# Antibody recognition of a SPOR domain-containing protein from Acidobacteriota

Target sequence: MLILQSETKFANGRYPSRIVLRQVKSSLYATHIKIMPPDAEPYFILGCYFSKLEEAKANFRKRCEEIGVSTEPDVIFGQNAN

Starting antibody Fv, with heavy chain (HC) and light chain (LC) each numbered sequentially: VH: EVQLVESGGGLVQPGGSLRLSCAASGFTLSNSVIHWVRQAPGKGLEWVASILALLGLTYYADSVKGRFTISADTSKNTAYLQMNSLRAEDTAVYYCARDEVRGGFYEALGYWGQGTLVTVSS VL: DIQMTQSPSSLSASVGDRVTITCRASQSIYDNLAWYQQKPGKAPKLLIYSADSLESGVPSRFSGSRSGTDFTLTISSLQPEDFATYYCQQQWGSPVTFGEGTKVEIK

Here is the predicted structure of the unmutated complex.
Amino acid sequence: MLILQSETKFANGRYPSRIVLRQVKSSLYATHIKIMPPDAEPYFILGCYFSKLEEAKANFRKRCEEIGVSTEPDVIFGQNAN
Amino acid sequence: EVQLVESGGGLVQPGGSLRLSCAASGFTLSNSVIHWVRQAPGKGLEWVASILALLGLTYYADSVKGRFTISADTSKNTAYLQMNSLRAEDTAVYYCARDEVRGGFYEALGYWGQGTLVTVSS
Amino acid sequence: DIQMTQSPSSLSASVGDRVTITCRASQSIYDNLAWYQQKPGKAPKLLIYSADSLESGVPSRFSGSRSGTDFTLTISSLQPEDFATYYCQQQWGSPVTFGEGTKVEIK
């Protein structure tokens, strides 16, 4: 289940990527780098794992800073609060 | 068709330098995490370094920080391990391996090269 | 660092025997554990991922299980080609760490 995602990082000659935080199961959360090829299914690499959501959120923010992206606005699948 | 082929191993004196290559075929190397894992003679496996060239992310074991540099050349689909200030304890077979996400969340080393031997001896 | 403790360090068994190898993590890693087989002079080969999932092309006599921080690799009926050293590996935390290995000798 997707909880948070960063804005997409675009780079010259590279696949778009973003940081994601997902719930793996009850009390298990993971952050990953999501790689988004233009002509194939996205894939997820460099996982970090946490039993507490707040630790996963802190890690998510740290990883966003590491690659220079911001968190996207609150996402209930394609909606923004107006 | 995924293959990884290491090369560049050999005999070198302590304090010397050596560069290992990991040539990839069947996939675009820069889009995957590549690990170097070494095995001293008669010993177990030890992780050395990792790279995700796509984002310029590199990681090192404490035992090699400051001496080894992992890099990649996307035009040659090849990762490298530059080893400087070599010590006797760096003597090992060096493998490169590709990280694989299995089941959507957890990773494992699904593809390995054949390894290249580095011997550091006077 | 997450320490992975394998036991036994070596064992001898006959063809057809059931073999069990254990690995204990120094902290919870949930199911983030892989098992590898390495034959003499060869690279490691992935057998089991996510603690209990069989890699494609690996014989069904291999299986994995978890109880808390204790992980088990089982070979239900040992074959001559199973002579090898087996390693567990975690990737829950950095650095990536391996167990010390279990050498299986067939006699």

All structures and outcomes here were computed, and none was tested experimentally.

## 1. HC Phe105→Gly

HC Phe105, in the third HC loop, packed against target Arg22 and Val24, while its backbone hydrogen-bonded to target His32 and Tyr49. The glycine variant scored far below the starting design and had no reliable pose. Losing the ring probably removed an anchor and loosened the loop.

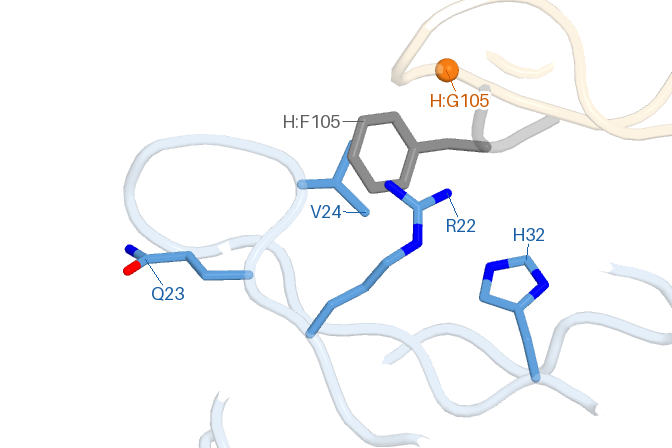
HC Phe105→Gly is shown near target Arg22, Val24 and His32, with the old side chain gray, the new one orange and target residues blue. The close-ups each come from a single predicted structure, whose polar contacts are dashed; the description keeps to bonds found in a majority of the models.

## 2. HC Thr58→Lys and HC Ala108→Gly

Neither residue, in the second and third HC loops respectively, touched the target consistently. The pair heavily underperformed the starting design in silico. No dependable pose emerged, so contacts offered no explanation, although either change might have disturbed its loop.

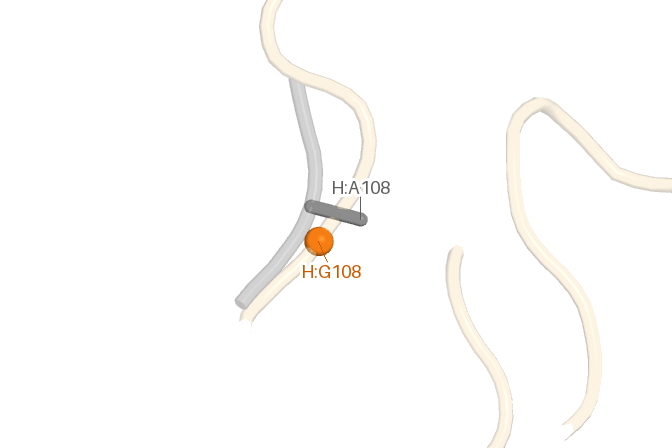
HC Ala108→Gly is overlaid on the earlier design's pose, with no target residue close enough to draw.

## 3. HC Leu54→Lys

HC Leu54, in the second loop, lay against target Arg14 and Ile35 and hydrogen-bonded to Arg14 through its backbone. Lysine was expected to reduce affinity sharply relative to the starting design. Its pose was uncertain, but a positive charge beside the arginine was a plausible liability.

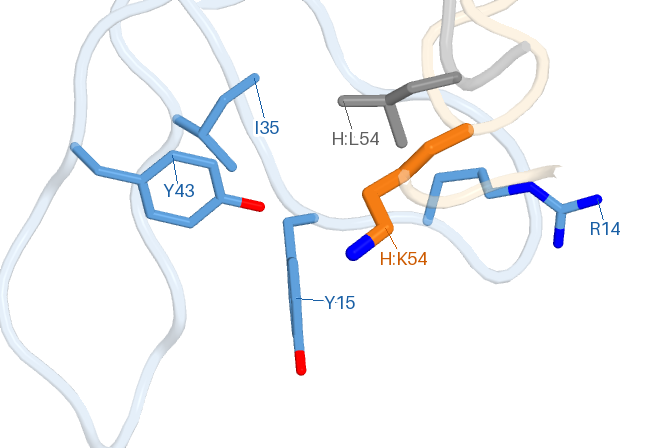
HC Leu54→Lys is shown with target Arg14, Tyr15, Ile35 and Tyr43.

## 4. LC Trp92→Asp

LC Trp92, in the third LC loop, rested on target Leu28 and Tyr49. The aspartate variant outperformed the starting design in silico and became the working design.

LC Asp92 hydrogen-bonded to the backbone of target Tyr49, and LC Gly93 gained a backbone-to-backbone bond with target Gly47, while HC Tyr59 lost contact with target Leu46. The smaller, polar side chain may have let the loop settle against the target's main chain.

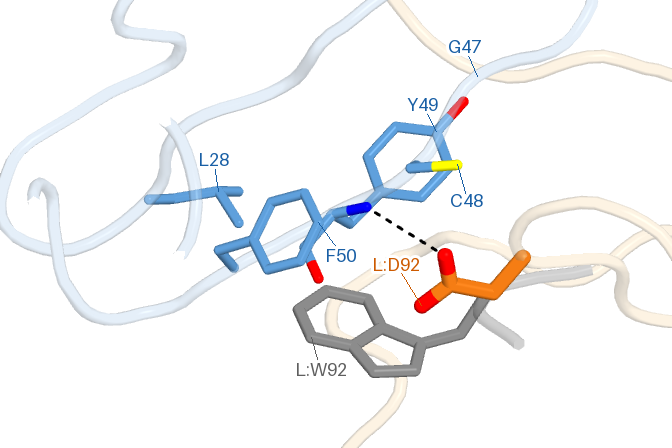
LC Trp92→Asp is shown with target Leu28, Gly47 and Tyr49.

## 5. LC Tyr30→Lys

In the first LC loop, Tyr30 packed against target Leu28 and Tyr49 and hydrogen-bonded to the backbone of target Ser51. With lysine, the variant scored far below the working design. It could not be placed with confidence, and a flexible, charged chain was probably a poor substitute for a ring on this hydrophobic patch.

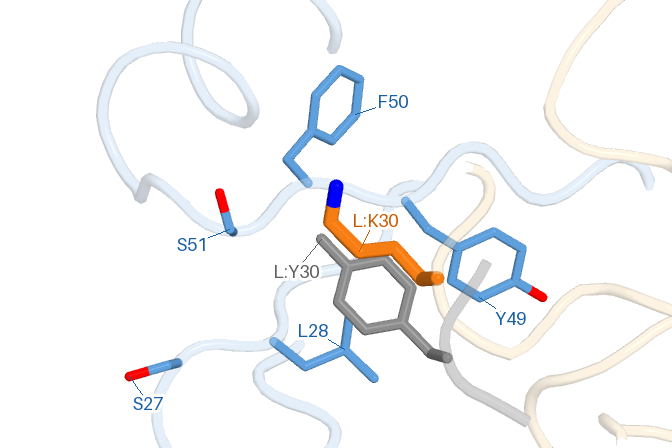
LC Tyr30→Lys is shown with target Leu28, Tyr49 and Ser51.

## 6. HC Ser32→Trp and HC Ile34→Met

Both residues lay in the first HC loop without lasting target contacts. A large reduction in affinity was expected for this variant against the working design.

HC Trp32 reached target Tyr43, HC Met34 made no stable contact, and HC Leu54 regained a backbone bond to target Arg14. These gains did not explain the decline, which may have reflected strain within the loop.

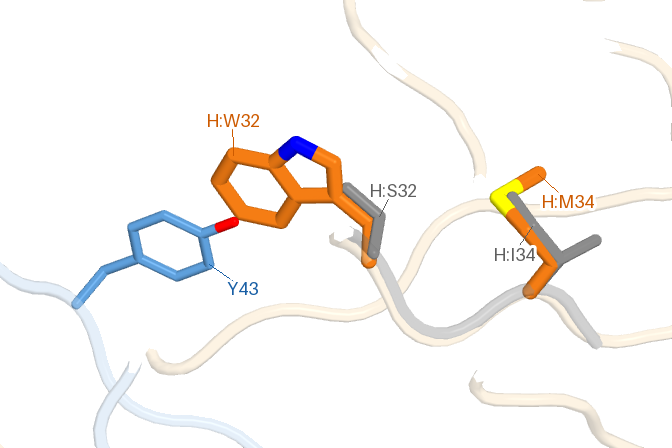
HC Ser32→Trp and HC Ile34→Met are shown with target Tyr43.

## 7. HC Ser32→Trp and HC Tyr106→Asp

HC Ser32 had no regular target partner, whereas HC Tyr106 leaned on target Tyr49. In silico, the combination underperformed the working design by a wide margin.

HC Trp32 again met target Tyr43 and HC Leu54 again bonded to target Arg14. HC Asp106 had no consistent contact, LC Asn32 picked up target Tyr49, and HC Phe105 lost its bond to target His32. Suspicion fell on the tryptophan shared with variant 6, although it was never tested alone.

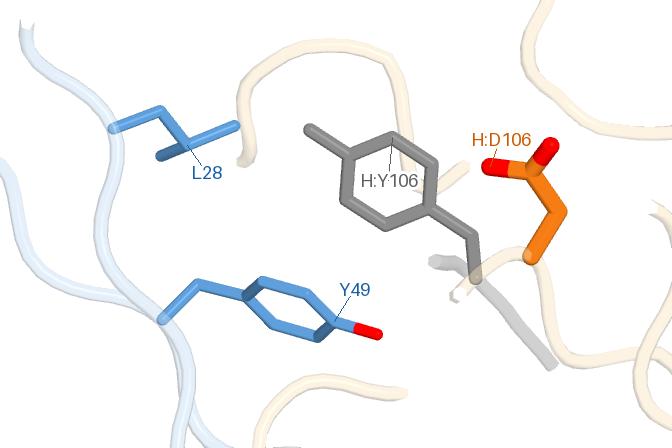
HC Tyr106→Asp is shown with target Leu28 and Tyr49.

## 8. HC Leu52→Phe and HC Leu57→Ile

In the second HC loop, Leu52 covered target Ile45 and Leu46, and Leu57 met the target helix at Glu66 and Ile67. The variant scored far below the working design, with no trustworthy pose. Both replacements were hydrophobic, suggesting that the bulkier ring, the altered branching or both fitted poorly.

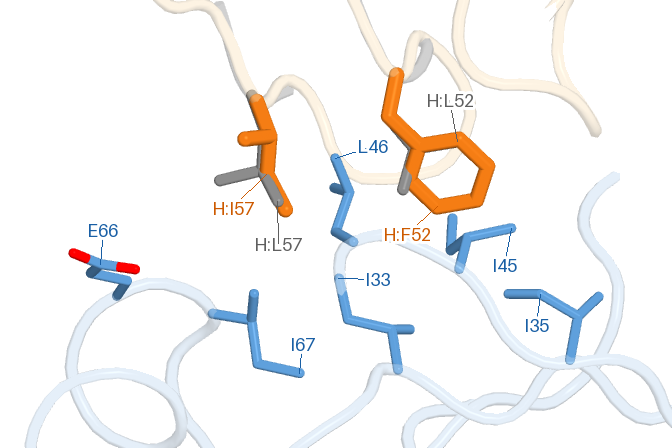
HC Leu52→Phe and HC Leu57→Ile are shown with target Ile45, Leu46, Glu66 and Ile67.

## 9. HC Glu107→Thr

HC Glu107, in the third loop, packed on target Ile45 and hydrogen-bonded to the backbone of target Leu46 and Gly47. Threonine underperformed the working design in silico. It only grazed target Leu46 and Tyr49, and was probably too short to reach the backbone groups that the carboxylate had engaged.

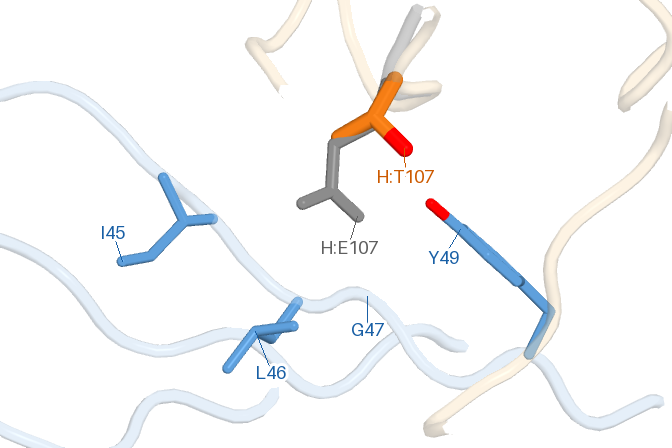
HC Glu107→Thr is shown with target Ile45, Leu46, Gly47 and Tyr49.

## 10. HC Leu55→Phe

HC Leu55, in the second loop, nestled against target Lys9, Ile33 and Ile67. Phenylalanine was expected to reduce affinity greatly compared with the working design.

The ring kept those partners and added target Ser17, but HC Leu57 lost target Glu66. The extra bulk may have displaced the loop from a site better sized for leucine.

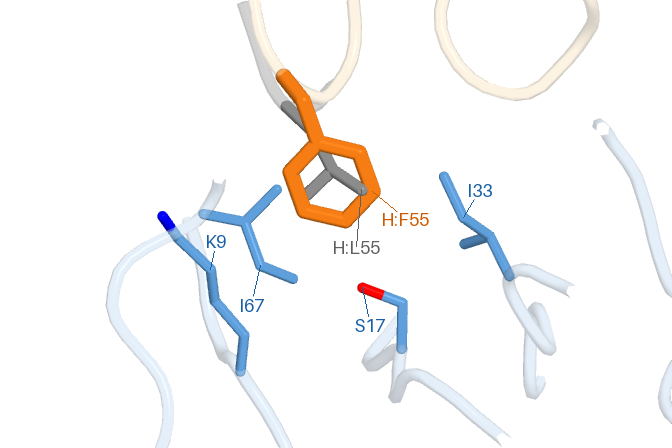
HC Leu55→Phe is shown with target Lys9, Ser17, Ile33 and Ile67.

## 11. LC Gly93→Asp

LC Gly93 shared a main-chain hydrogen bond with target Gly47. Aspartate scored far below the working design and left the pose unresolved. So close an approach probably left little room for a side chain, particularly a second acid next to LC Asp92.

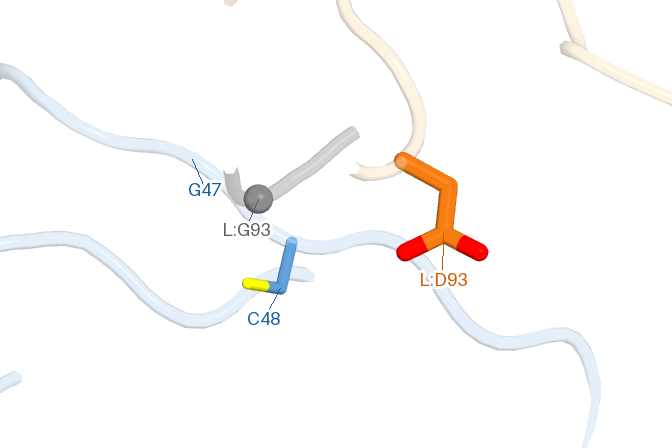
LC Gly93→Asp is overlaid on the earlier design's pose near target Gly47 and Cys48.

## 12. HC Asn31→Phe and HC Leu52→Gln

HC Asn31, in the first loop, touched target Tyr15 and bonded through its backbone to target Tyr43. HC Leu52 covered target Ile45 and Leu46. Together, the changes substantially underperformed the working design in silico.

Both new residues kept these contacts, but HC Leu55 lost target Lys9 and HC Glu107 lost target Ile45. A polar amide may have suited the aliphatic patch poorly, though neither change was isolated.

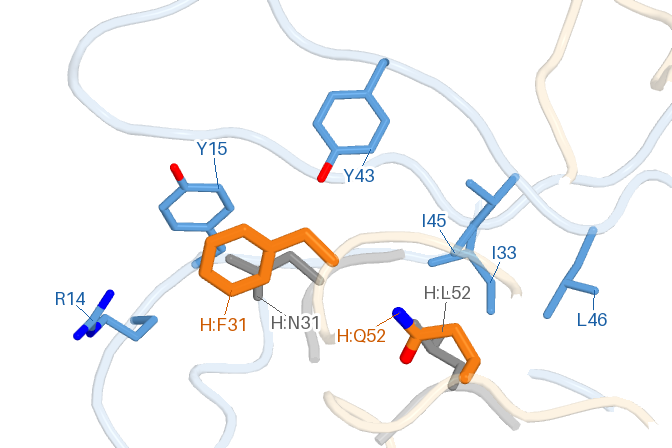
HC Asn31→Phe and HC Leu52→Gln are shown with target Tyr15, Tyr43, Ile45 and Leu46.

## 13. LC Tyr30→Gln and LC Asp92→Asn

LC Tyr30 contacted target Leu28, Tyr49 and the Ser51 backbone, while LC Asp92 bonded to the target Tyr49 backbone. This variant scored below the working design.

LC Asn92 preserved the bond, but LC Gln30 retained only target Leu28. Losing the ring was the likelier cause, consistent with variant 5, although losing the charge could also have mattered.

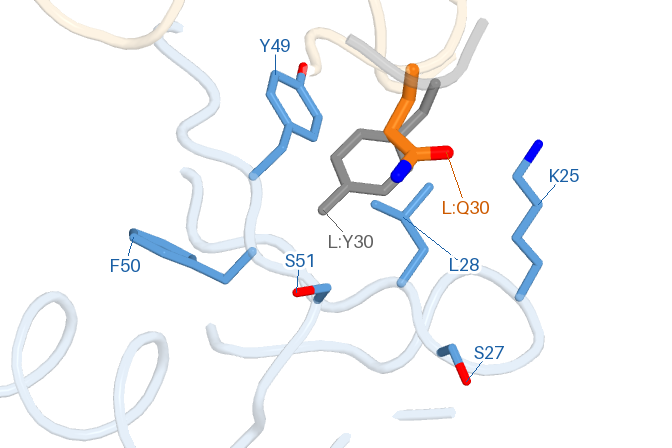
LC Tyr30→Gln is shown with target Leu28, Tyr49 and Ser51.

## 14. LC Asp31→Lys

LC Asp31, in the first loop, formed a salt bridge with target Lys25. Reversing its charge was expected to enhance affinity over the working design, and the change was carried forward.

LC Lys31 had no persistent target contact. Elsewhere, HC Gly104 gained a main-chain bond with target Phe44, HC Leu55 reached target Ser17, and HC Tyr59 regained target Leu46. HC Leu52, Leu57 and Phe105 lost target Leu46, Glu66 and Val24, respectively. Releasing the salt bridge may have let the antibody reseat, but the contacts gave no clear explanation.

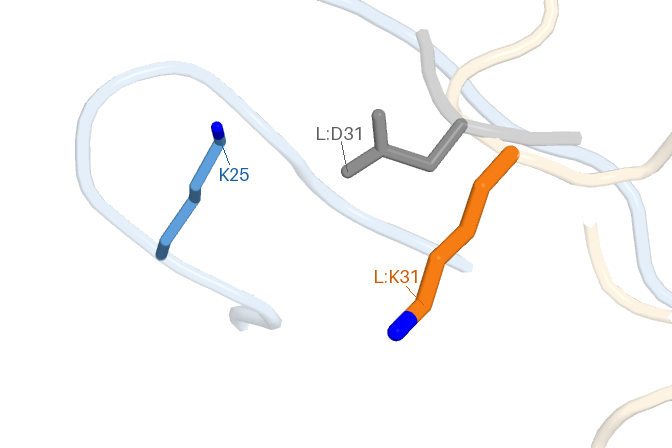
LC Asp31→Lys is shown with target Lys25.

## 15. HC Leu54→Asn and HC Tyr106→Asp

HC Leu54 packed against target Arg14 and Ile35, with a backbone bond to Arg14. HC Tyr106 no longer touched the target consistently. The pair outperformed the working design in silico and was retained.

HC Asn54 kept the interactions with target Arg14 and traded Ile35 packing for a hydrogen bond to the target Tyr15 backbone. HC Asn31 also bonded to that backbone, while HC Val33 and Leu52 gained target Ile45 and Ile33, respectively. HC Asp106 made no lasting contact. A neutral amide plausibly suited this site better than the lysine of variant 3, but neither change could be credited alone.

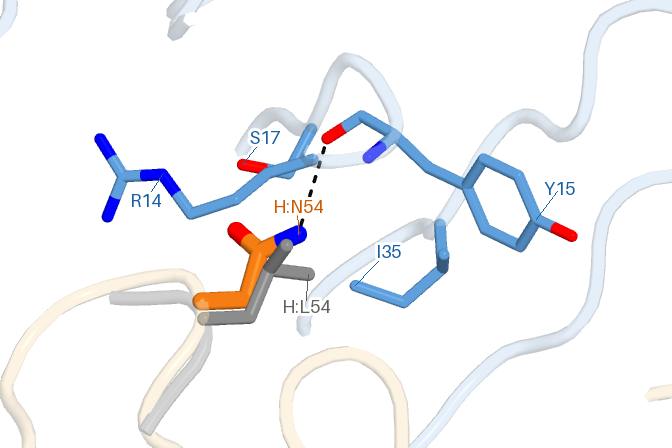
HC Leu54→Asn is shown with target Arg14, Tyr15, Ser17 and Ile35.

## The final design and the target's preferences

The best design carried LC Trp92→Asp, LC Asp31→Lys, HC Leu54→Asn and HC Tyr106→Asp. It scored far above the starting design, and its interface was predicted with confidence.

Final sequence: VH: EVQLVESGGGLVQPGGSLRLSCAASGFTLSNSVIHWVRQAPGKGLEWVASILANLGLTYYADSVKGRFTISADTSKNTAYLQMNSLRAEDTAVYYCARDEVRGGFDEALGYWGQGTLVTVSS VL: DIQMTQSPSSLSASVGDRVTITCRASQSIYKNLAWYQQKPGKAPKLLIYSADSLESGVPSRFSGSRSGTDFTLTISSLQPEDFATYYCQQQDGSPVTFGEGTKVEIK

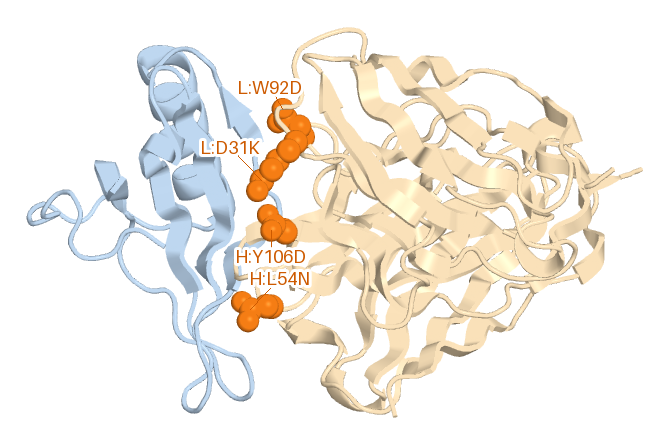
The final complex is shown with the target pale blue, the antibody pale orange and the changed side chains as orange spheres.

The predictions favored leucine-sized hydrophobic side chains at HC 52 and 55, over target Ile33, Ile45, Leu46 and Ile67, flanked by HC Val33, Leu57 and Tyr59. They also favored two aromatic anchors: HC Phe105, finally against target Arg22, His32 and Phe44, and LC Tyr30, against target Val24, Leu28 and Tyr49.

Polar side chains were favored where they could reach the target's backbone: HC Asn31 and Asn54 at Tyr15, HC Glu107 at Leu46 and Gly47, and LC Asp92 at Tyr49. The salt bridge to target Lys25 appeared dispensable.

The predictions disfavored removing either aromatic anchor, shortening HC Glu107, enlarging HC Leu55, and placing lysine at HC 54 or aspartate at LC 93. More tentatively, since the evidence came from paired changes, they disfavored tryptophan at HC 32, replacing HC Leu52, and altering HC Thr58 and Ala108 together.